Student: The target is Pab acetyltransferase protein: MCSGLLSATVTTVASERGAGPLVRPATRKDLLGVVEIERQSFPQPWPRSAFERFLDAPAFLVAVEQTSPAARPVIGYVVADAIPNDGRPLGHVKDIAVHPDRRNGGVGRLLLQRAILALGASAIATIKLEVRESNAAARHLYRSEGFVHRRTIPGYYNDGETALVMVRSP
The starting minibinder is: MTDKERFAEAADEDYEEYGDDPELVEEFVERLLRQAEEFGIDPEVVEALVEESESFSEAFEAIYDHAYLAH

Here is the predicted structure of the unmutated complex.
């Protein structure tokens, strides 16, 4: 609930180096930065038009640097949406990436946690995703956030790599 | 347009016909597998996506995501 108040007044956290990046809903203005990260992160990157389709989704979020009011570059994003599922909508994390220079600093976890919260605010508790079998870092992150391997799909990706389907339940 | 994308469009047309009618699940799966063969898409992947899914809506989106969004 509260962002960690170390020497708090009612309104703010202590002078935190740990304020971290700001996570907020994506806007169309963010898409250039999102696409730049996508191209550096995946062998078959999404085109801009794919991201545009998700601007109204419950959990298309960006992480932006808070180094100054004038310079707030996008350093990561998550795209998660809801699938109609017989009155019990299923959450689906479709994409998540962090700028190469910011990886392993907790941004991906923050984005995933915030996507889970955003989906929960829309009454979506069960969430699935697909991940490349070779992506050990992402698999570790997902397991640590309560995702459990449910199915393996050989040949899922265009280059022939296997996908793991992982599911997080309430 | 790739074979996966053509398959996704054909599956979308079938989805509109069947909707989320559970009584038609077996027929929907059979049609999806036939479409996968026609478009040269690995029917084992399509079958796995359908088996992973708990509804037509989920299966359709999984096939669409495979066709457009796998990366």
């Amino acid at each position: 609930m509260c962002s960690g108040l170390l020497s708090a007044t009612v309104t703010t956290v202590a002078s935190e180096r740990g304020a971290g990046p700001l996570v907020r809903p994506a806007t169309r203005k963010d898409l250039l930065g999102v696409v730049e990260i996508e191209r550096q992160s995946f062998p078959q990157p999404w085109p801009r038009s794919a991201f545009e389709r998700f601007l109204d989704a419950p959990a298309f979020l960006v992480a932006v640097e808070q180094t100054s009011p004038a310079a707030r570059p996008v350093i990561g994003y998550v795209v998660a949406d809801a699938i109609p599922n017989d009155g019990r909508p299923l959450g689906h994390v479709k994409d998540i990436a962090v700028h190469p220079d910011r990886r392993n600093g907790g941004v991906g976890r923050l984005l995933l946690q915030r996507a889970i919260l955003a989906l929960g605010a829309s009454a979506i508790a069960t969430i699935k995703l697909e991940v490349r079998e070779s992506n050990a870092a992402a698999r570790h992150l997902y397991r640590s956030e309560g995702f459990v391997h449910r199915r393996t799909i050989p040949g899922y990706y265009n280059d022939g790599e296997t996908a793991l389907v992982m599911v997080r339940s309430p | 347009m790739t074979d996966k994308e053509r398959f996704a469009e054909a599956a979308d047309e079938d989805y509109e016909e069947y909707g989320d009618d559970p009584e038609l699940v077996e027929e929907f799966v059979e049609r999806l597998l036939r479409q996968a063969e026609e478009f040269g898409i690995d029917p084992e992947v399509v079958e796995a996506l359908v088996e992973e899914s708990e509804s037509f809506s989920e299966a359709f989106e999984a096939i669409y995501d495979h066709a457009y969004l796998a990366h």
Every structure and binding effect discussed here is predicted by computation, not measured.

The first round makes K4L/E52D/L69Y in the binder. K4 hydrogen-bonds to target N158, E52 pairs with target K128, and L69 rests against target W46 and F54. What happens?

Tutor: Predicted affinity rises, and this becomes the working design. L4 loses its contact, but D52 forms salt bridges with target R150 and R151. Y69 keeps leucine's partners and adds target A50 and a hydrogen bond to R53. Its larger ring may suit that aromatic patch, though no change is isolated.

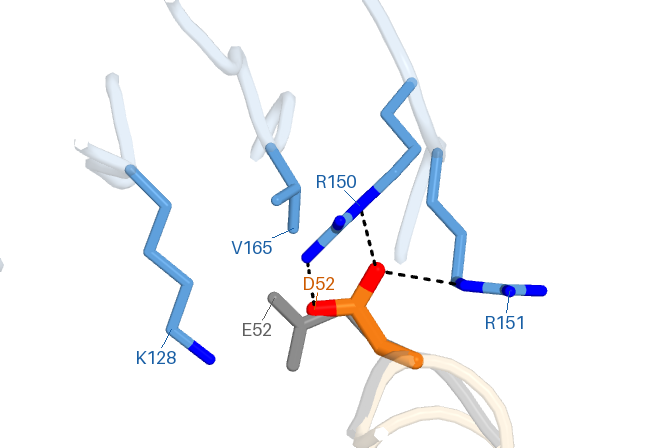
E52D, with the old side chain gray, the new one orange, and target K128, R150, R151 and V165 blue. Here and below, any dashes link polar atoms that lie close in one sampled model; the text goes by what most predictions agree on, which may be fewer bonds.

Student: Next is A48L/E54Q/Y69L/A70E. A48 touches target I153, E54 bonds to target N85, Y69 covers the aromatic patch, and A70 meets target Y156 and Y157.

Tutor: Predicted affinity falls sharply. L69 gives up target A50 and R53, E70 trades target Y156 for N158, and Q54 only grazes target N85. Poorer packing near the binder's C-terminus may be responsible.

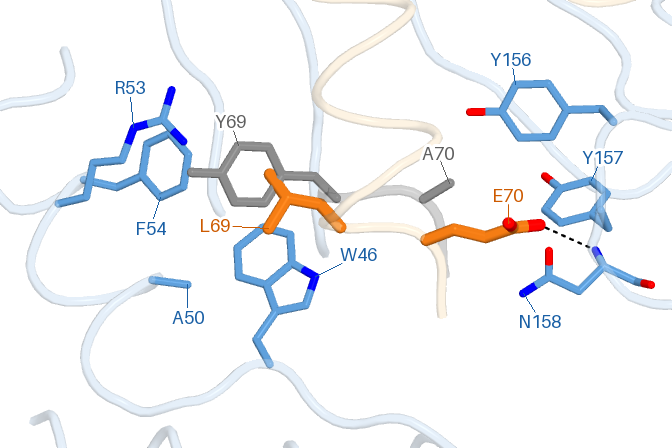
Y69L/A70E beside target W46, F54, Y156 and Y157.

Student: What about E61V/Y69N? E61 lies against target I83, and Y69 against target W46, A50 and F54.

Tutor: There is a steep fall in predicted affinity, and no reliable binding arrangement emerges. Small, polar asparagine is probably a poor substitute for the ring, although valine could contribute.

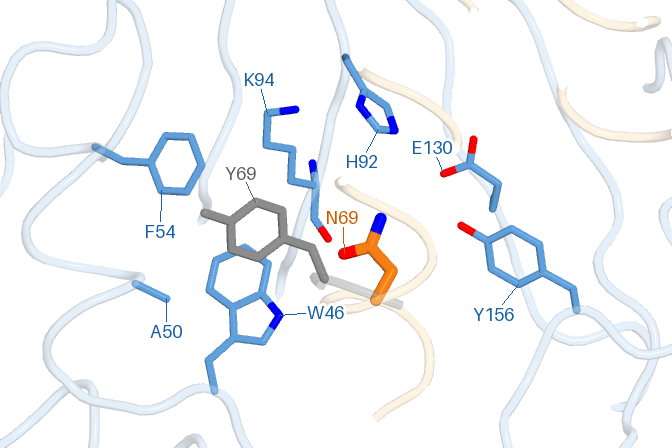
Y69N with target W46, A50 and F54.

Student: And F28Y/S57E/E61Q/A70K? F28 has no lasting target contact, while the others touch target P84, I83 and the Y156–Y157 pair, respectively.

Tutor: Predicted affinity falls. E57 hydrogen-bonds to the backbone of target D86 but approaches its negative charge, and K70 adds a bond to target N158. These contacts don't clearly explain the loss.

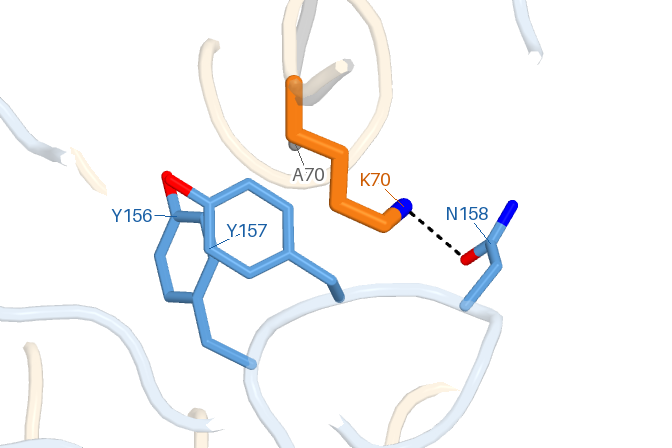
A70K near target Y156, Y157 and N158.

Student: Then comes E51M/E61Q/D65K/Y69A. E51 has a backbone bond with target R151, E61 touches target I83, D65 engages target H92 and K94, and Y69 covers the aromatic patch.

Tutor: Predicted affinity falls a long way, leaving no trustworthy placement. Plausibly, K65 repels target K94 while alanine leaves the patch uncovered.

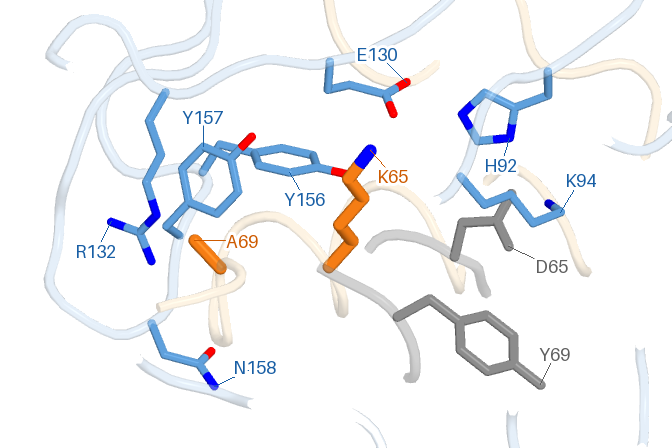
Y69A/D65K overlaid on the earlier design's pose, with target H92, K94, E130 and Y156.

Student: How does D20S/Y64P fare? D20 sits near the like charge of target D86, and Y64 hydrogen-bonds to target R53.

Tutor: Predicted affinity falls. Neither new residue holds a target contact, and binder D65 loses target H92. Proline lacks a backbone amide hydrogen and may distort helix 4, outweighing any relief from repulsion.

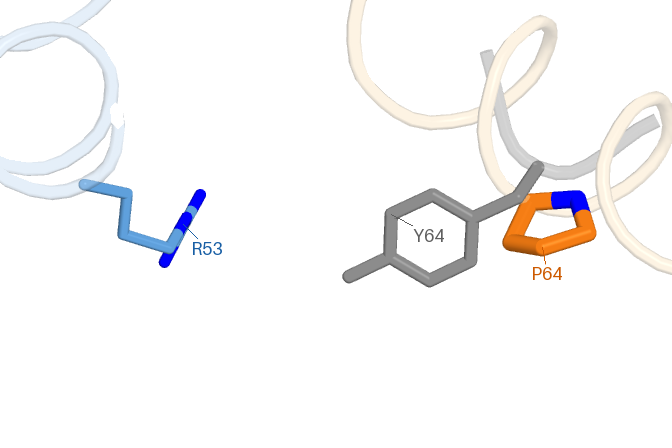
Y64P with target R53.

Student: What of V29T/S57E/A62R? V29 makes no stable target contact, S57 touches target P84, and A62 just brushes target K128.

Tutor: Predicted affinity is about level, so the working design stays. E57 bonds to the backbone of target N85 and D86, while R62 meets target I83 and pairs with E130. Nearby like charges, target D86 and K128 respectively, may offset those gains.

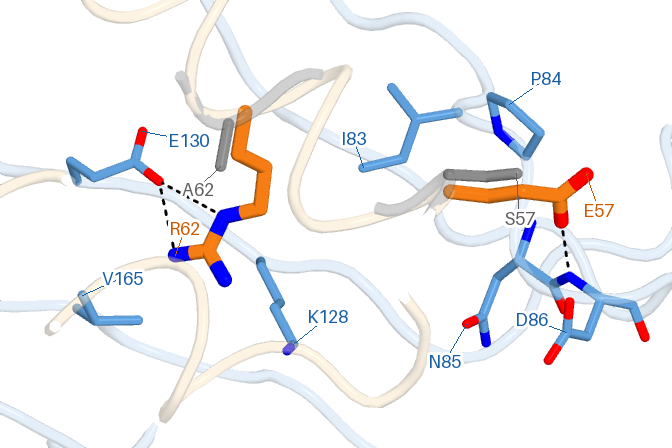
S57E/A62R among target I83, N85, D86, K128 and E130.

Student: This round is E51N/S55D/E58L/E61S. E51 contacts target R151, S55 target N85 and D86, and E61 target I83. E58 lies on target L90 and pairs with K128 and R150.

Tutor: Predicted affinity falls heavily, and the binder's position becomes uncertain. Leucine cannot make E58's salt bridges, and D55 would put an acid beside target D86. Either could hurt.

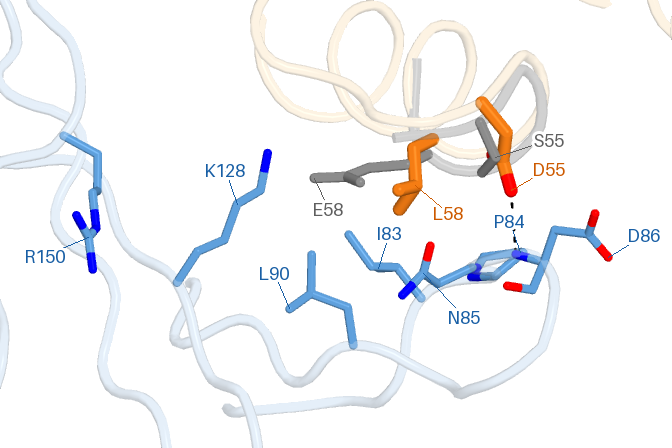
E58L/S55D with target N85, D86, L90, K128 and R150.

Student: And L4F/L49K? L4 has no regular partner, while L49 nestles against target I153 and Y156.

Tutor: The result is a large fall in predicted affinity, with no dependable model of the complex. A likely cost is placing lysine's charge against a hydrophobic surface.

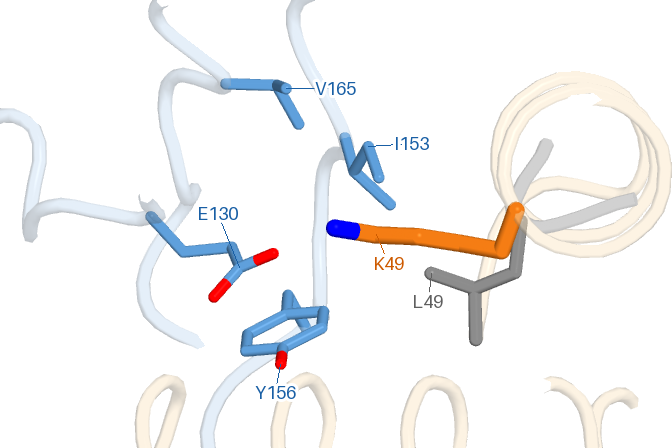
L49K overlaid on the earlier design's pose, with target E130, I153, Y156 and V165.

Student: What does A48Q/E61T do? The old residues touch target I153 and I83, respectively.

Tutor: Predicted affinity holds roughly steady, and neither change is kept. Both contacts survive, and Q48 adds a hydrogen bond to target R151. These positions seem to tolerate neutral polar side chains.

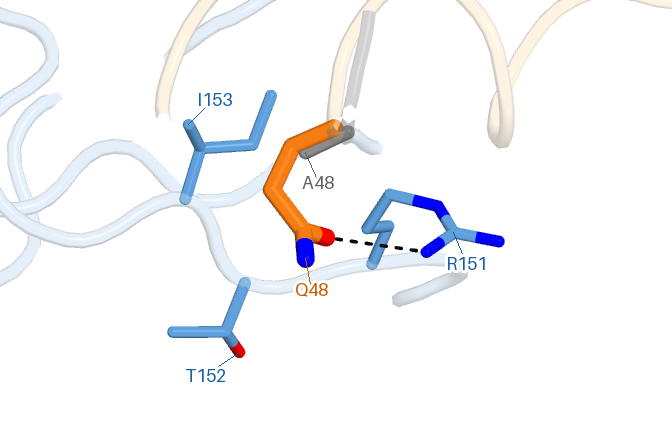
A48Q beside target R151, T152 and I153.

Student: Next is L4M/E58D. L4 is still without a partner, and E58 reaches target L90, K128 and R150.

Tutor: Predicted affinity falls sharply, and no convincing arrangement is found. Aspartate keeps the charge but is one carbon shorter, so reach may matter at position 58. An effect of M4 cannot be excluded.

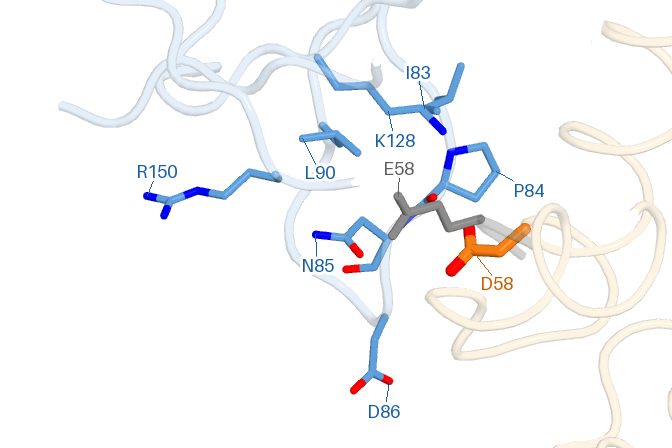
E58D with target L90, K128 and R150.

Student: How about Y64Q/H71L? Y64 bonds to target R53. H71 sits among target F42, Q44 and W46, hydrogen-bonding to E38 and D95.

Tutor: Predicted affinity falls far, with no credible placement. Leucine's side chain cannot hydrogen-bond to those acids, which may matter alongside the loss of the tyrosine.

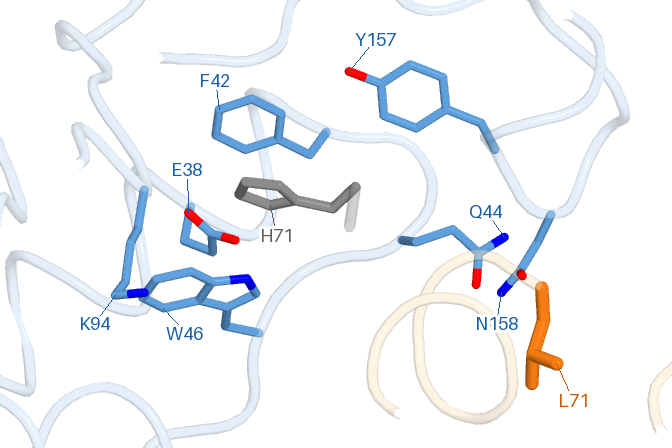
H71L overlaid on the earlier design's pose, with target E38, F42, Q44 and W46.

Student: Then A48M/D65E/H71R? A48 touches target I153, D65 holds target H92 and K94, and H71 occupies that acidic, aromatic pocket.

Tutor: A large fall in predicted affinity follows. R71 forms salt bridges with target E38 and D95, M48 adds target P154, and E65 keeps target K94 but loses H92. Precise fit may count for more than added charge pairs, though the contacts don't settle it.

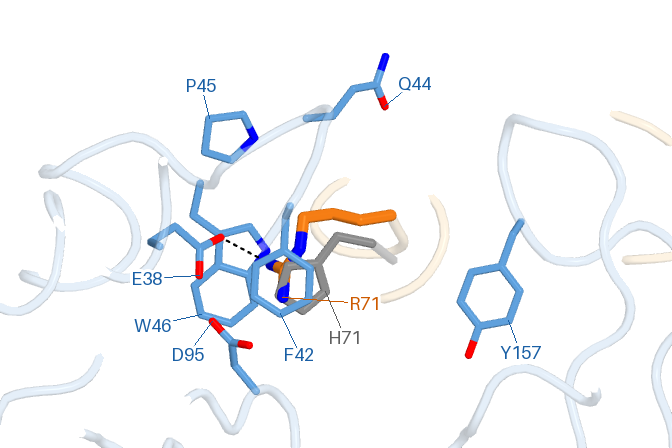
H71R among target E38, F42, W46 and D95.

Student: What happens with E13R/S57E/E61Q/Y68N? E13 and Y68 lack lasting target contacts, S57 touches target P84, and E61 touches target I83.

Tutor: Predicted affinity rises, giving a new working design. E57 bonds to the backbone of target N85 and D86, Q61 stays on target I83, and binder D65 and Y69 now press against target K94. S57E/E61Q also appears in an earlier losing round, so the accompanying changes seem to matter, even though R13 and N68 make no stable target contact.

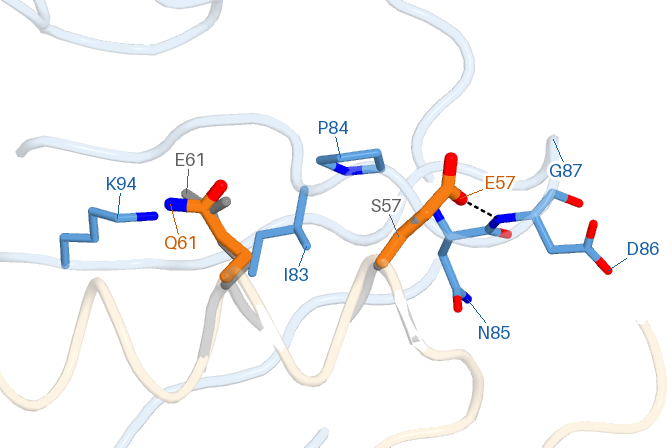
S57E/E61Q beside target I83, P84, N85 and D86.

Student: On that design, what does F60M/A62R do? F60 has no persistent target contact, and A62 skims target K128.

Tutor: Predicted affinity rises again, and both changes join the working design. R62 lies on target I83 and forms a salt bridge with E130, despite nearby K128. It makes the same contacts in an earlier level round, so the benefit may depend on the new background or on M60, which could alter the binder's internal packing.

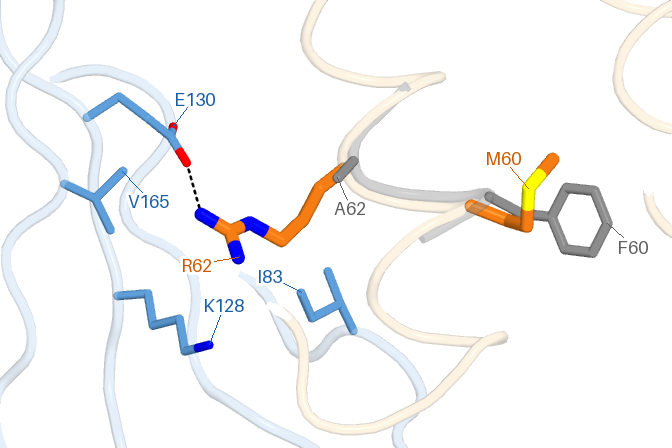
A62R/F60M with target I83, K128, E130 and V165.

Student: And V45E/E51R/Y69A/H71K? V45 touches target Y156, E51 pairs with target R151, Y69 covers the aromatic patch, and H71 fills its pocket.

Tutor: Predicted affinity falls steeply, and the binder sits differently. E45 and R51 lose contact, and A69 moves to target Y157 and N158, although K71 pairs with target E38 and D95. Lost hydrophobic packing and repulsion from target R151 are plausible causes.

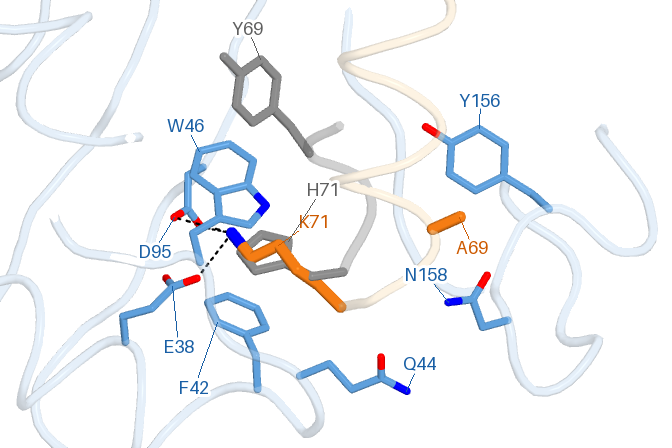
H71K/Y69A with target E38, F42, W46, D95 and N158.

Student: Which design is best overall?

Tutor: The one carrying K4L/E13R/E52D/S57E/F60M/E61Q/A62R/Y68N/L69Y. Its predicted affinity is far above that of the starting design, and its interface is modelled with confidence.

Its sequence is: MTDLERFAEAADRDYEEYGDDPELVEEFVERLLRQAEEFGIDPEVVEALVEDSESFEEAMQRIYDHANYAH

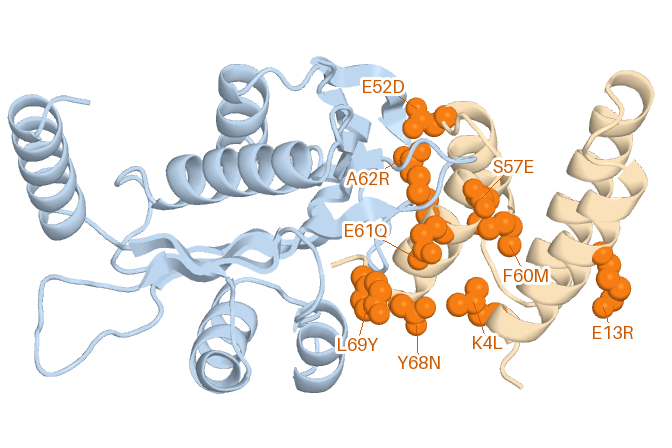
The final complex, with the target pale blue, the binder pale orange, and side chains that differ from the start as orange spheres.

Student: So what does this target want from a binder?

Tutor: The predictions favor an interface built on helices 3 and 4 and the C-terminus, though the changes come in groups, so individual preferences are inferences. At the tip, they favor tyrosine at 69 against target W46 and F54, small alanine at 70 against target Y156 and Y157, and histidine at 71 bonding to target E38 and D95.

Along helix 4, side-chain length appears to matter as well as charge: glutamate at 58 for target K128, and aspartate at 65 for target H92 and K94. In a suitable background, glutamate at 57 engages the target's N85–D86 backbone and arginine at 62 reaches target E130. On helix 3, the predictions favor hydrophobic residues at 45 and 49 for the target's I153–Y156 surface, and acids at 51 and 52 near target R151. Positions 48 and 61 look more permissive.

They disfavor designs with charge at 45, 49 or 70, proline within helix 4, a smaller side chain at 69, or replacements for E58, D65 and H71, even ones that preserve or add salt bridges.